Side-chain substitutions in a minibinder for a Rothia kristinae DUF306 protein

The starting design was a 68-residue minibinder with two helices, modelled against a DUF306 domain-containing protein from Rothia kristinae.

Target: MEETRSPLAVDAPASADSEEAQKRGTSMQKLGDEVAVEQDGEMLYRFRVNSMETMTVEQCPNGGGSMGDLVENGRLMKLSIDEEIGDVAGSDNPTIRSFDGDGLLGVSQASWTYTTDKDTRVNEIMTPITYNCLGPGESLPDMMQSGEKASGDMMLDLPGDAGVLTYTDAYTSQRFRWEVSAQ

Starting binder: MPFNIGPEELTERKREHILAMIRVNEFYADVQEYLLKHGDPAEEHAAYIRYLVADAKEKIEILKKLLP

Modelled complex:
Amino acid sequence: MEETRSPLAVDAPASADSEEAQKRGTSMQKLGDEVAVEQDGEMLYRFRVNSMETMTVEQCPNGGGSMGDLVENGRLMKLSIDEEIGDVAGSDNPTIRSFDGDGLLGVSQASWTYTTDKDTRVNEIMTPITYNCLGPGESLPDMMQSGEKASGDMMLDLPGDAGVLTYTDAYTSQRFRWEVSAQ
Amino acid sequence: MPFNIGPEELTERKREHILAMIRVNEFYADVQEYLLKHGDPAEEHAAYIRYLVADAKEKIEILKKLLP
């Protein structure tokens, strides 16, 4: 049901994270919580953010580079993620089976947004350093197939302000949120 | 139970997501190529960066074939 009781989460700052927001298709998560993106009652994929760690460019395993000297928003953050792709190949639902084989499911770096506690939506949190920081085998893989599991890291470039990090699934618009402390 | 998103809308969202993934991989490849030209990496690191560029370009081609 697409009720208009959708919560303050559309416009709400992190401090207005209330029971109404949770009721309207938004979820406030703790580190370690498992969340699932579902369509028609079937899991498309699930994931867990295990940690959020602020890094310096010097700590980047891939050593940074001239573009990596810029942490444009001020805080380089590493997310540690576990994920699993649903058994979409085995589904009796043709909509679910349509995801089989193409590698389009899983946590997307492009699906993250950040809103500070001053109600500022940050325009871009995928910046050159977020691509340069991690070395081989550390990054969460993409192009994952039906039933596969993976663990890996993902980099975001955030301001130092406290705020709310939101993941919005590209297909279903399901949203999950984490509070992020000030640096 | 009714589907959350109809097939036509899902097709459009898949297309948009595929295009976004292509853009991300294009930018990623551009960043890696910049490092090769300006970062003067040691040969072992340069070889890895060349692998990353090739991998991103292969993903772009796969994604283009998936466009509806």
């Amino acid at each position: 049901m697409e009720e208009t009781r959708s919560p303050l989460a559309v416009d709400a700052p992190a401090s207005a994270d209330s029971e109404e927001a949770q009721k309207r298709g938004t979820s406030m998560q703790k580190l370690g919580d498992e969340v699932a993106v579902e369509q028609d009652g079937e899991m498309l994929y699930r994931f867990r953010v295990n940690s959020m760690e602020t890094m310096t460019v010097e700590q980047c395993p891939n050593g940074g580079g001239s573009m990596g000297d810029l942490v444009e928003n001020g805080r380089l953050m590493k997310l540690s993620i576990d994920e699993e792709i649903g058994d979409v190949a085995g589904s009796d639902n043709p909509t679910i089976r349509s995801f089989d084989g193409d590698g389009l499911l899983g946590v997307s770096q492009a699906s993250w947004t950040y809103t500070t506690d001053k109600d500022t939506r940050v325009n871009e949190i995928m910046t050159p350093i977020t691509y340069n920081c991690l070395g081989p085998g550390e990054s969460l893989p993409d192009m994952m197939q039906s039933g596969e599991k993976a663990s890996g890291d993902m980099m975001l470039d955030l301001p130092g302000d406290a705020g709310v990090l939101t993941y919005t699934d590209a297909y279903t618009s399901q949203r999950f949120r984490w509070e992020v402390s000030a640096q | 139970m009714p589907f959350n998103i109809g097939p036509e809308e899902l097709t459009e969202r898949k297309r948009e997501h595929i295009l976004a993934m292509i853009r991300v991989n294009e930018f990623y490849a551009d960043v890696q190529e910049y490092l090769l030209k300006h970062g003067d990496p040691a040969e072992e690191h340069a070889a890895y960066i060349r692998y990353l560029v090739a991998d991103a370009k292969e993903k772009i081609e796969i994604l283009k074939k998936l466009l509806p």

The first helix laid Leu10, Arg13, Lys14, His17 and Ile18 against a patch formed around target Phe99, Leu104 and Tyr171, then continued to target Tyr131 and Asn132. On the second helix, Tyr48 rested on target Pro136 and Lys59 formed a salt bridge with target Asp142.

All structures and outcomes here were computed predictions, not laboratory measurements. Each binder mutant was compared with the parent sequence, meaning the best design so far, and its substitutions were kept only if it ranked higher.

1. F3E+V24F+Y28V+L66K left the binder no more or less sticky in the prediction. Binder Phe24 reached target Met126 as well as Tyr131, and the smaller Val28 still met that tyrosine. Binder Lys66 gave up target Leu104 but made backbone hydrogen bonds nearby. The pose shifted, and gains may have offset losses.

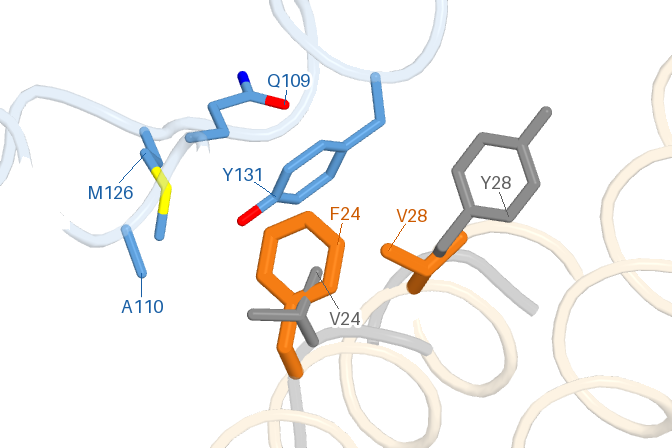
V24F and Y28V, with old side chains in gray, new ones in orange, and target Gln109, Ala110, Met126 and Tyr131 in blue. Dashes in these pictures mark polar contacts in a single prediction; only those that persist from model to model count as bonds in the text.

2. With M1S+F27G, predicted affinity rose, and both substitutions were kept. Neither original side chain had a steady contact, and binder Gly27 only grazed target Tyr131. The binder shifted, bringing its Asn4 to target Asp40 and its Val31 to target Asn132. Removing the bulky ring may have allowed this, though neither change was tested alone.

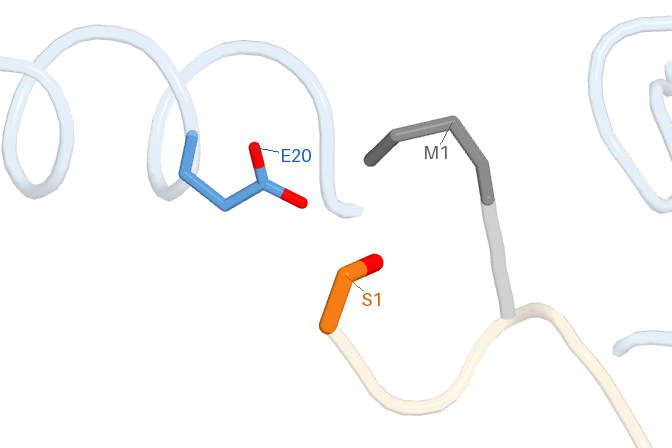
M1S near target Glu20, with the old binder overlaid on the new pose.

3. The P2T mutant's modelled binding was on par with that of the parent sequence. Neither proline nor threonine at this loop position held on to the target.

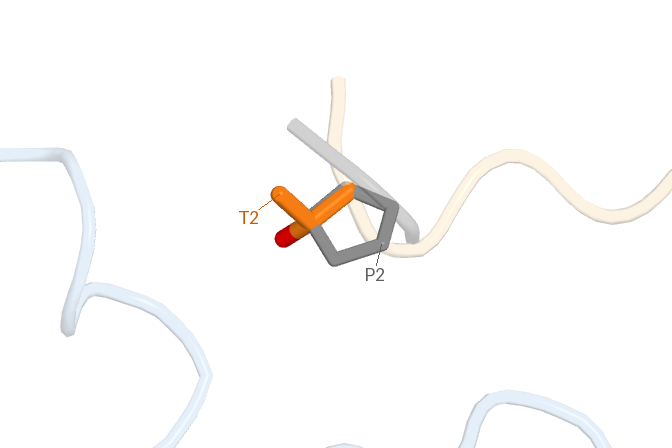
P2T, with no target residue close enough to draw.

4. N4Y+R13Y+G27F+Y34V was a predicted setback. Binder Tyr13 still lay against target Tyr171 but lacked arginine's hydrogen bonds to that residue's backbone and to target Ser173. Binder position 4 also lost its bond to target Asp40, and Val34 scarcely reached target Met67. The restored ring at binder position 27 added packing, yet the lost bonds may have mattered more.

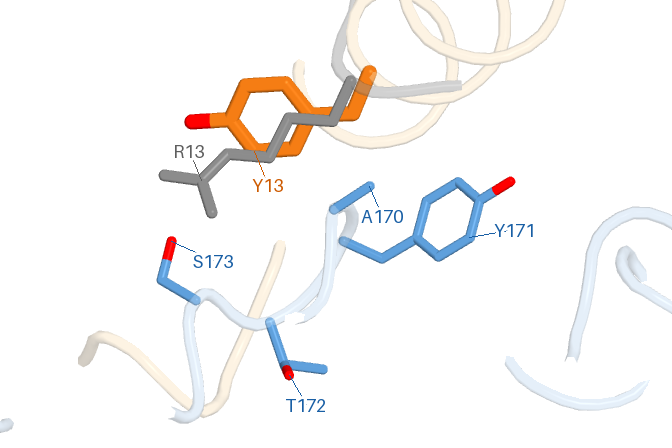
R13Y beside target Ala170, Tyr171, Thr172 and Ser173.

5. F3D+H17I made no real difference to predicted stickiness. On the first helix, Ile17 kept histidine's partners and added target Phe99 and Leu104, while binder Asp3 lost phenylalanine's contacts with target Arg24 and Gln174. Extra hydrophobic packing may have balanced a looser loop.

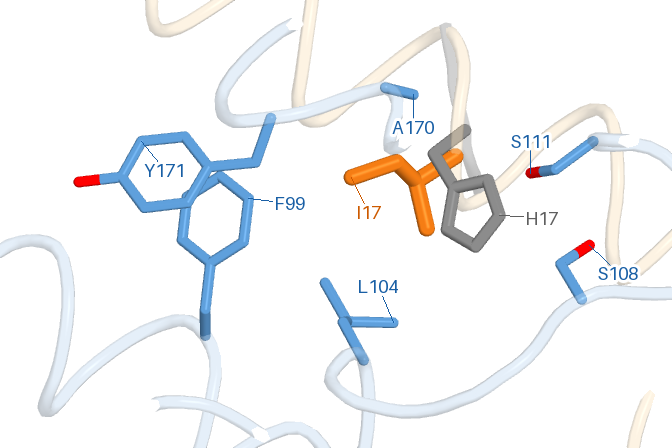
H17I among target Phe99, Leu104, Ala170 and Tyr171.

6. With L10V+K14Y+Q32Y+H45Y, computed affinity fell. The shorter binder Val10 no longer reached target Phe99 or Tyr171, and binder Tyr14 lost lysine's hydrogen bonds to target Ser98. In the shifted pose, the other new tyrosines bonded to target Tyr131 and Asn62, apparently without making up the difference.

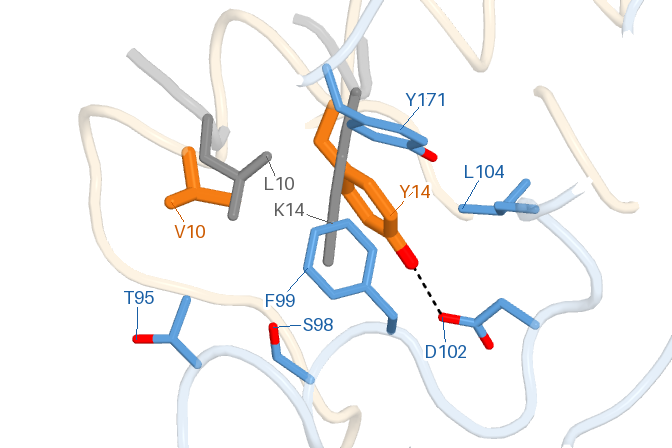
K14Y and L10V near target Ser98, Phe99, Leu104 and Tyr171.

7. The I5P+E16K+Y28I+I62V mutant was predicted to bind more strongly than the parent sequence, and replaced it. The substituted positions kept their contacts: binder Pro5 bonded through its backbone to target Gln39, binder Ile28 met target Tyr131, and binder Val62 brushed target Met143. Binder Lys16 stayed unengaged. Proline may have stiffened the loop, where binder Asn4 gained a bond to target Gln39, but its effect was not isolated.

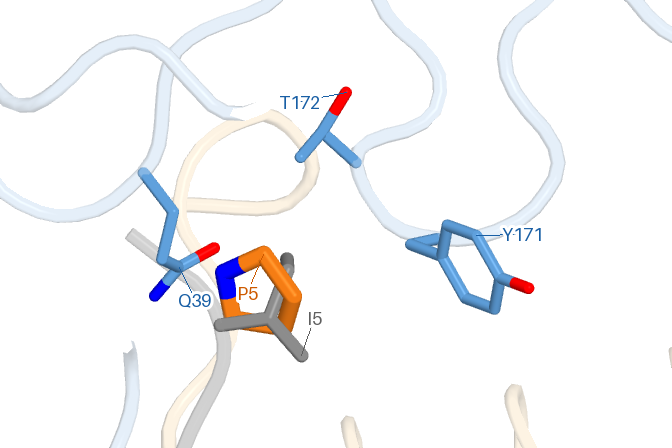
I5P beside target Gln39, Tyr171 and Thr172.

8. K14Y+H17R was a large predicted setback. Binder Tyr14 traded the bonds to target Ser98 for one to Asp102. Binder Arg17 left target Ala170 and Tyr171 for the backbone of target Leu104 through Gly106. The new hydrogen bonds seemed a poor exchange for the original fit.

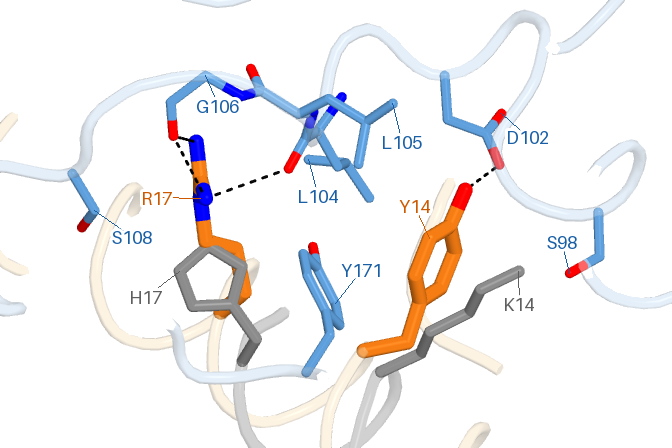
H17R and K14Y near target Ser98, Asp102, Leu104, Gly106 and Tyr171.

9. I49M rendered the binder stickier in the prediction and was carried forward. Isoleucine on the second helix had skimmed target Asn62, and methionine skimmed target Asn132 too. Binder Leu35 gained packing on that same Asn132, and binder Gln32 bonded to the backbone of target Tyr131. The flexible, unbranched side chain may have helped its neighbours settle.

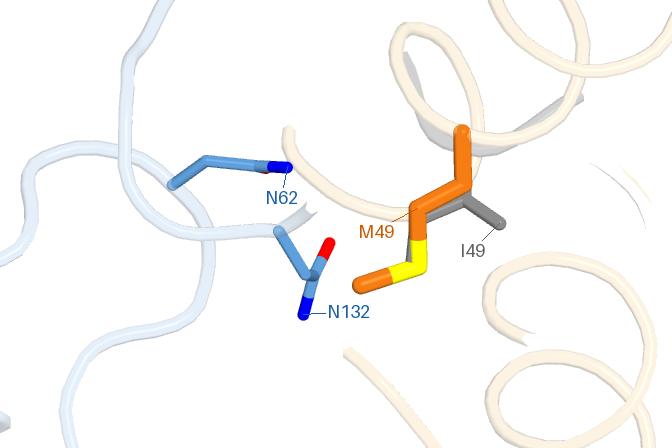
I49M beside target Asn62 and Asn132.

10. With F3N+K14Y+V31G+V62I, expected affinity dropped. Binder Tyr14 again lacked the bond to target Ser98. Binder Asn3 let go of target Arg24 and Ser173, and binder Gly31 had no side chain to rest on target Pro128. Any of these could have contributed, while binder position 62 remained marginal.

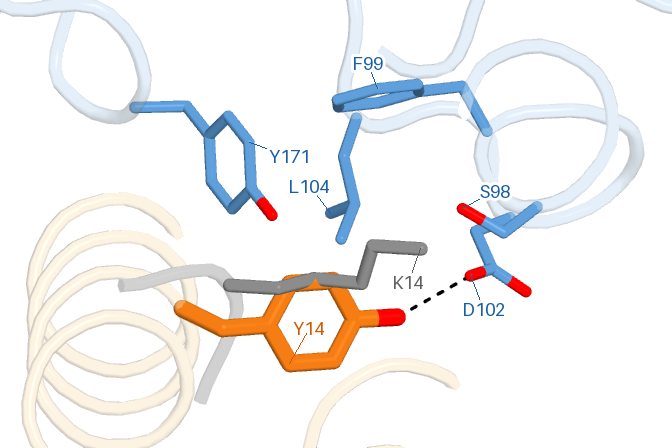
K14Y among target Ser98, Phe99, Asp102, Leu104 and Tyr171.

11. The Q32N mutant's modelled binding was stronger, making it the new parent sequence. Asparagine kept glutamine's hydrogen bond to the backbone of target Tyr131, while packing on that tyrosine passed from binder Val24 to Val31. The shorter amide may make the same bond with less flexibility to give up.

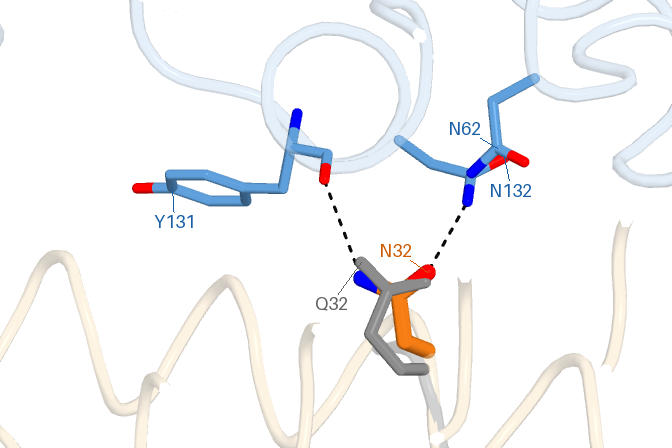
Q32N beside target Asn62, Tyr131 and Asn132.

12. P5N+H17W was a major setback in the prediction. Binder Trp17 touched more of the target than histidine had, but binder Asn5 lost the backbone bond to target Gln39. Bonds from binder Asn4 to target Asp40 and binder Arg13 to target Ser173 also disappeared. The large ring, a floppier loop or both may have unseated this end.

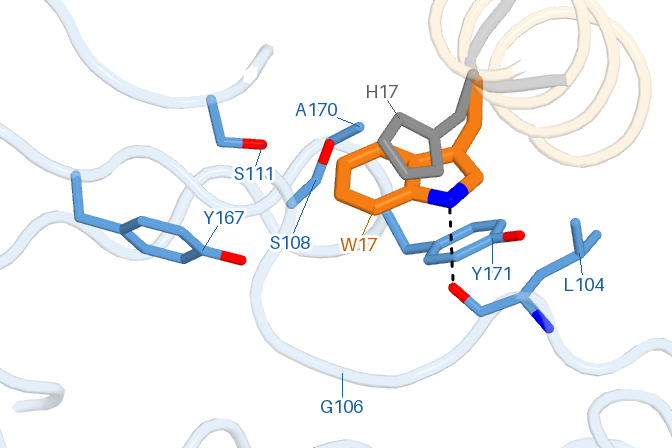
H17W among target Leu104, Ser108, Ala170 and Tyr171.

13. Y48H left the binder about as sticky as before in the model. On the second helix, histidine covered target Asn62, Gly135 and Pro136 as tyrosine had, but without the bond to the glycine's backbone. A smaller ring apparently sufficed.

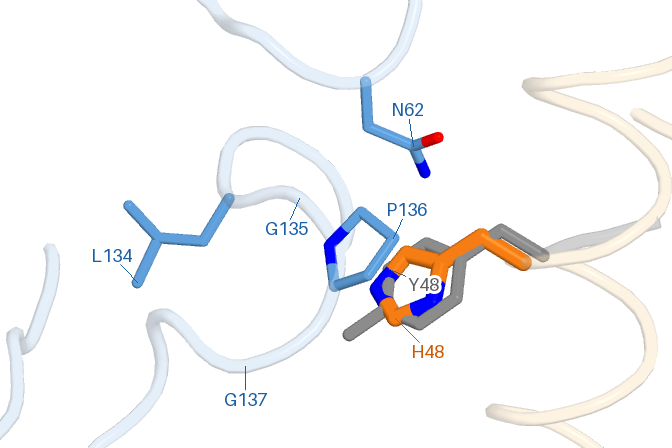
Y48H beside target Asn62, Gly135 and Pro136.

14. With P2A+F3Y+Y48H+L66N, predicted affinity stayed where it was. Binder Tyr3 added hydrogen bonds to the backbone of target Arg24 and Gly25, while the polar binder Asn66 lost leucine's packing on target Leu104. These may have cancelled out, with binder Ala2 still peripheral and His48 preserving its packing.

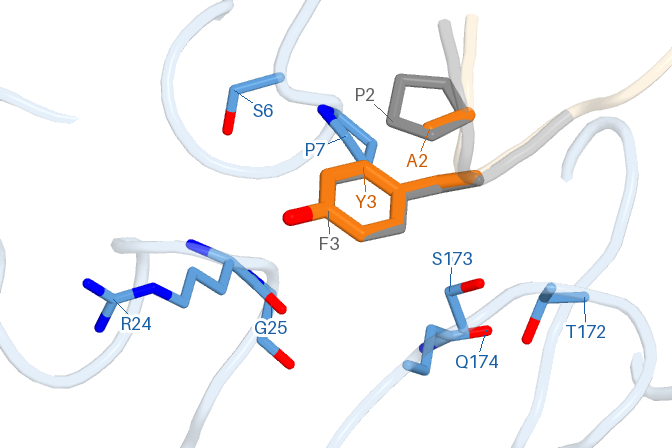
F3Y and P2A near target Arg24, Gly25, Thr172 and Ser173.

15. The P2A+F3Y+H45S+Y48H mutant matched the parent sequence in computed binding. Binder Tyr3 now lay against target Gln22, Ser173 and Gln174, suggesting that a ring here had several ways to sit. Binder Ser45 kept target Asn62 but lost Gly63, and binder His48 bonded to the backbone of target Leu134.

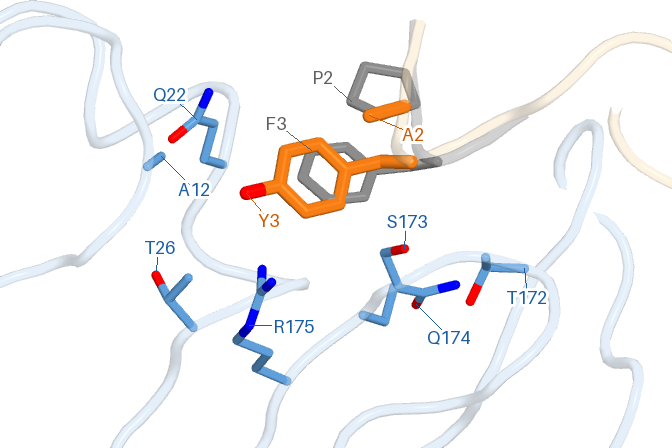
F3Y and P2A near target Gln22, Thr172, Ser173 and Gln174.

16. K14G+L35K was a severe predicted setback. Binder Gly14 lost both the bonds to target Ser98 and the packing on target Phe99. Binder Lys35 abandoned leucine's partners, target Met67 and Asn132, for backbone bonds and a salt bridge to target Asp69. The pose shifted, and these polar gains apparently could not compensate.

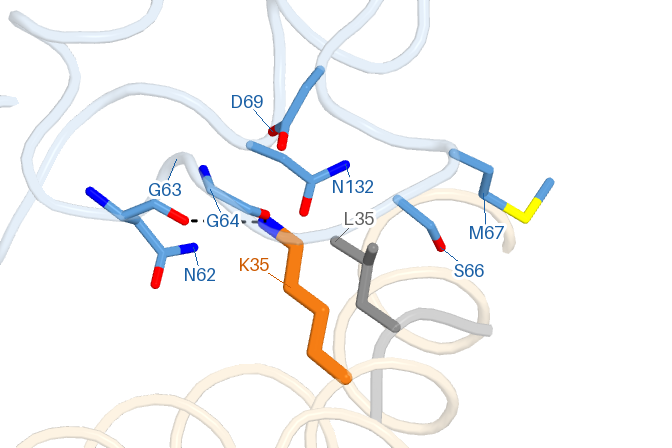
L35K among target Asn62, Gly64, Met67, Asp69 and Asn132.

17. L52K made the binder neither more nor less sticky in the prediction. Both side chains only brushed the surface around target Asn62 and Tyr131. Binder Asn32 and Tyr48 lost their bonds to the target backbone, and the contacts did not explain why this was tolerated.

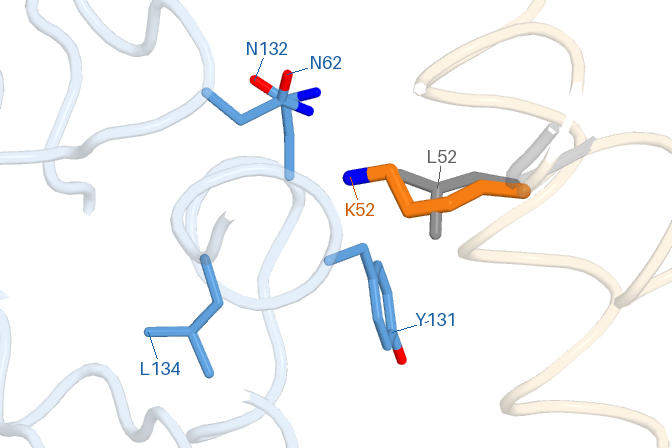
L52K near target Asn62, Tyr131, Asn132 and Leu134.

The best design was mutant 11, carrying M1S+I5P+E16K+F27G+Y28I+Q32N+I49M+I62V. It ranked far above the start, with a confidently predicted interface.

Final binder: SPFNPGPEELTERKRKHILAMIRVNEGIADVNEYLLKHGDPAEEHAAYMRYLVADAKEKIEVLKKLLP

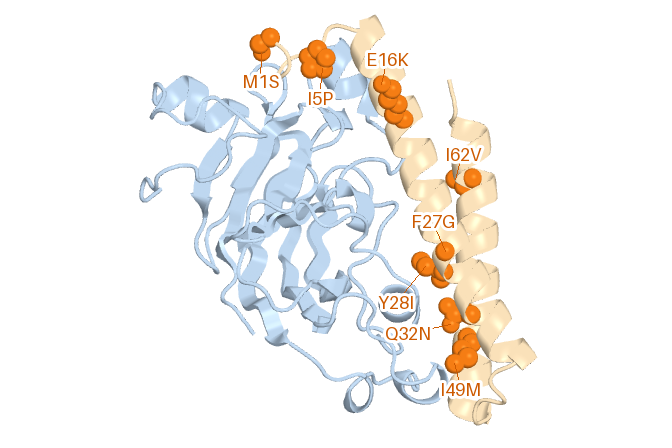
The final complex, with the target pale blue, the binder pale orange and side chains that differ from the start as orange spheres.

The predictions favored a first helix that combined packing with hydrogen bonds around target Phe99 and Tyr171, using binder Leu10, Arg13, Lys14 and His17. Lysine seemed suited to position 14 because its carbon chain lay on those rings while its tip bonded to target Ser98. Every mutant replacing it fared worse, although none changed it alone. At binder position 17, isoleucine was tolerated, whereas the larger arginine and tryptophan appeared only in much poorer mutants.

Around target Tyr131 and Asn132, the favored binder offered hydrophobic Ile28, Val31 and Leu35, a small Gly27, a short amide at 32 and a flexible methionine at 49. Only the last two were supported by single substitutions. Binder Asn4 and Pro5 held the loop against target Asp40 and Gln39, and binder Lys59 retained its salt bridge to target Asp142. Binder positions 2, 3, 45, 48, 52 and 66 allowed some variation. Above all, the predictions argued against trading the first helix's established contacts for bulkier side chains or new polar bonds elsewhere.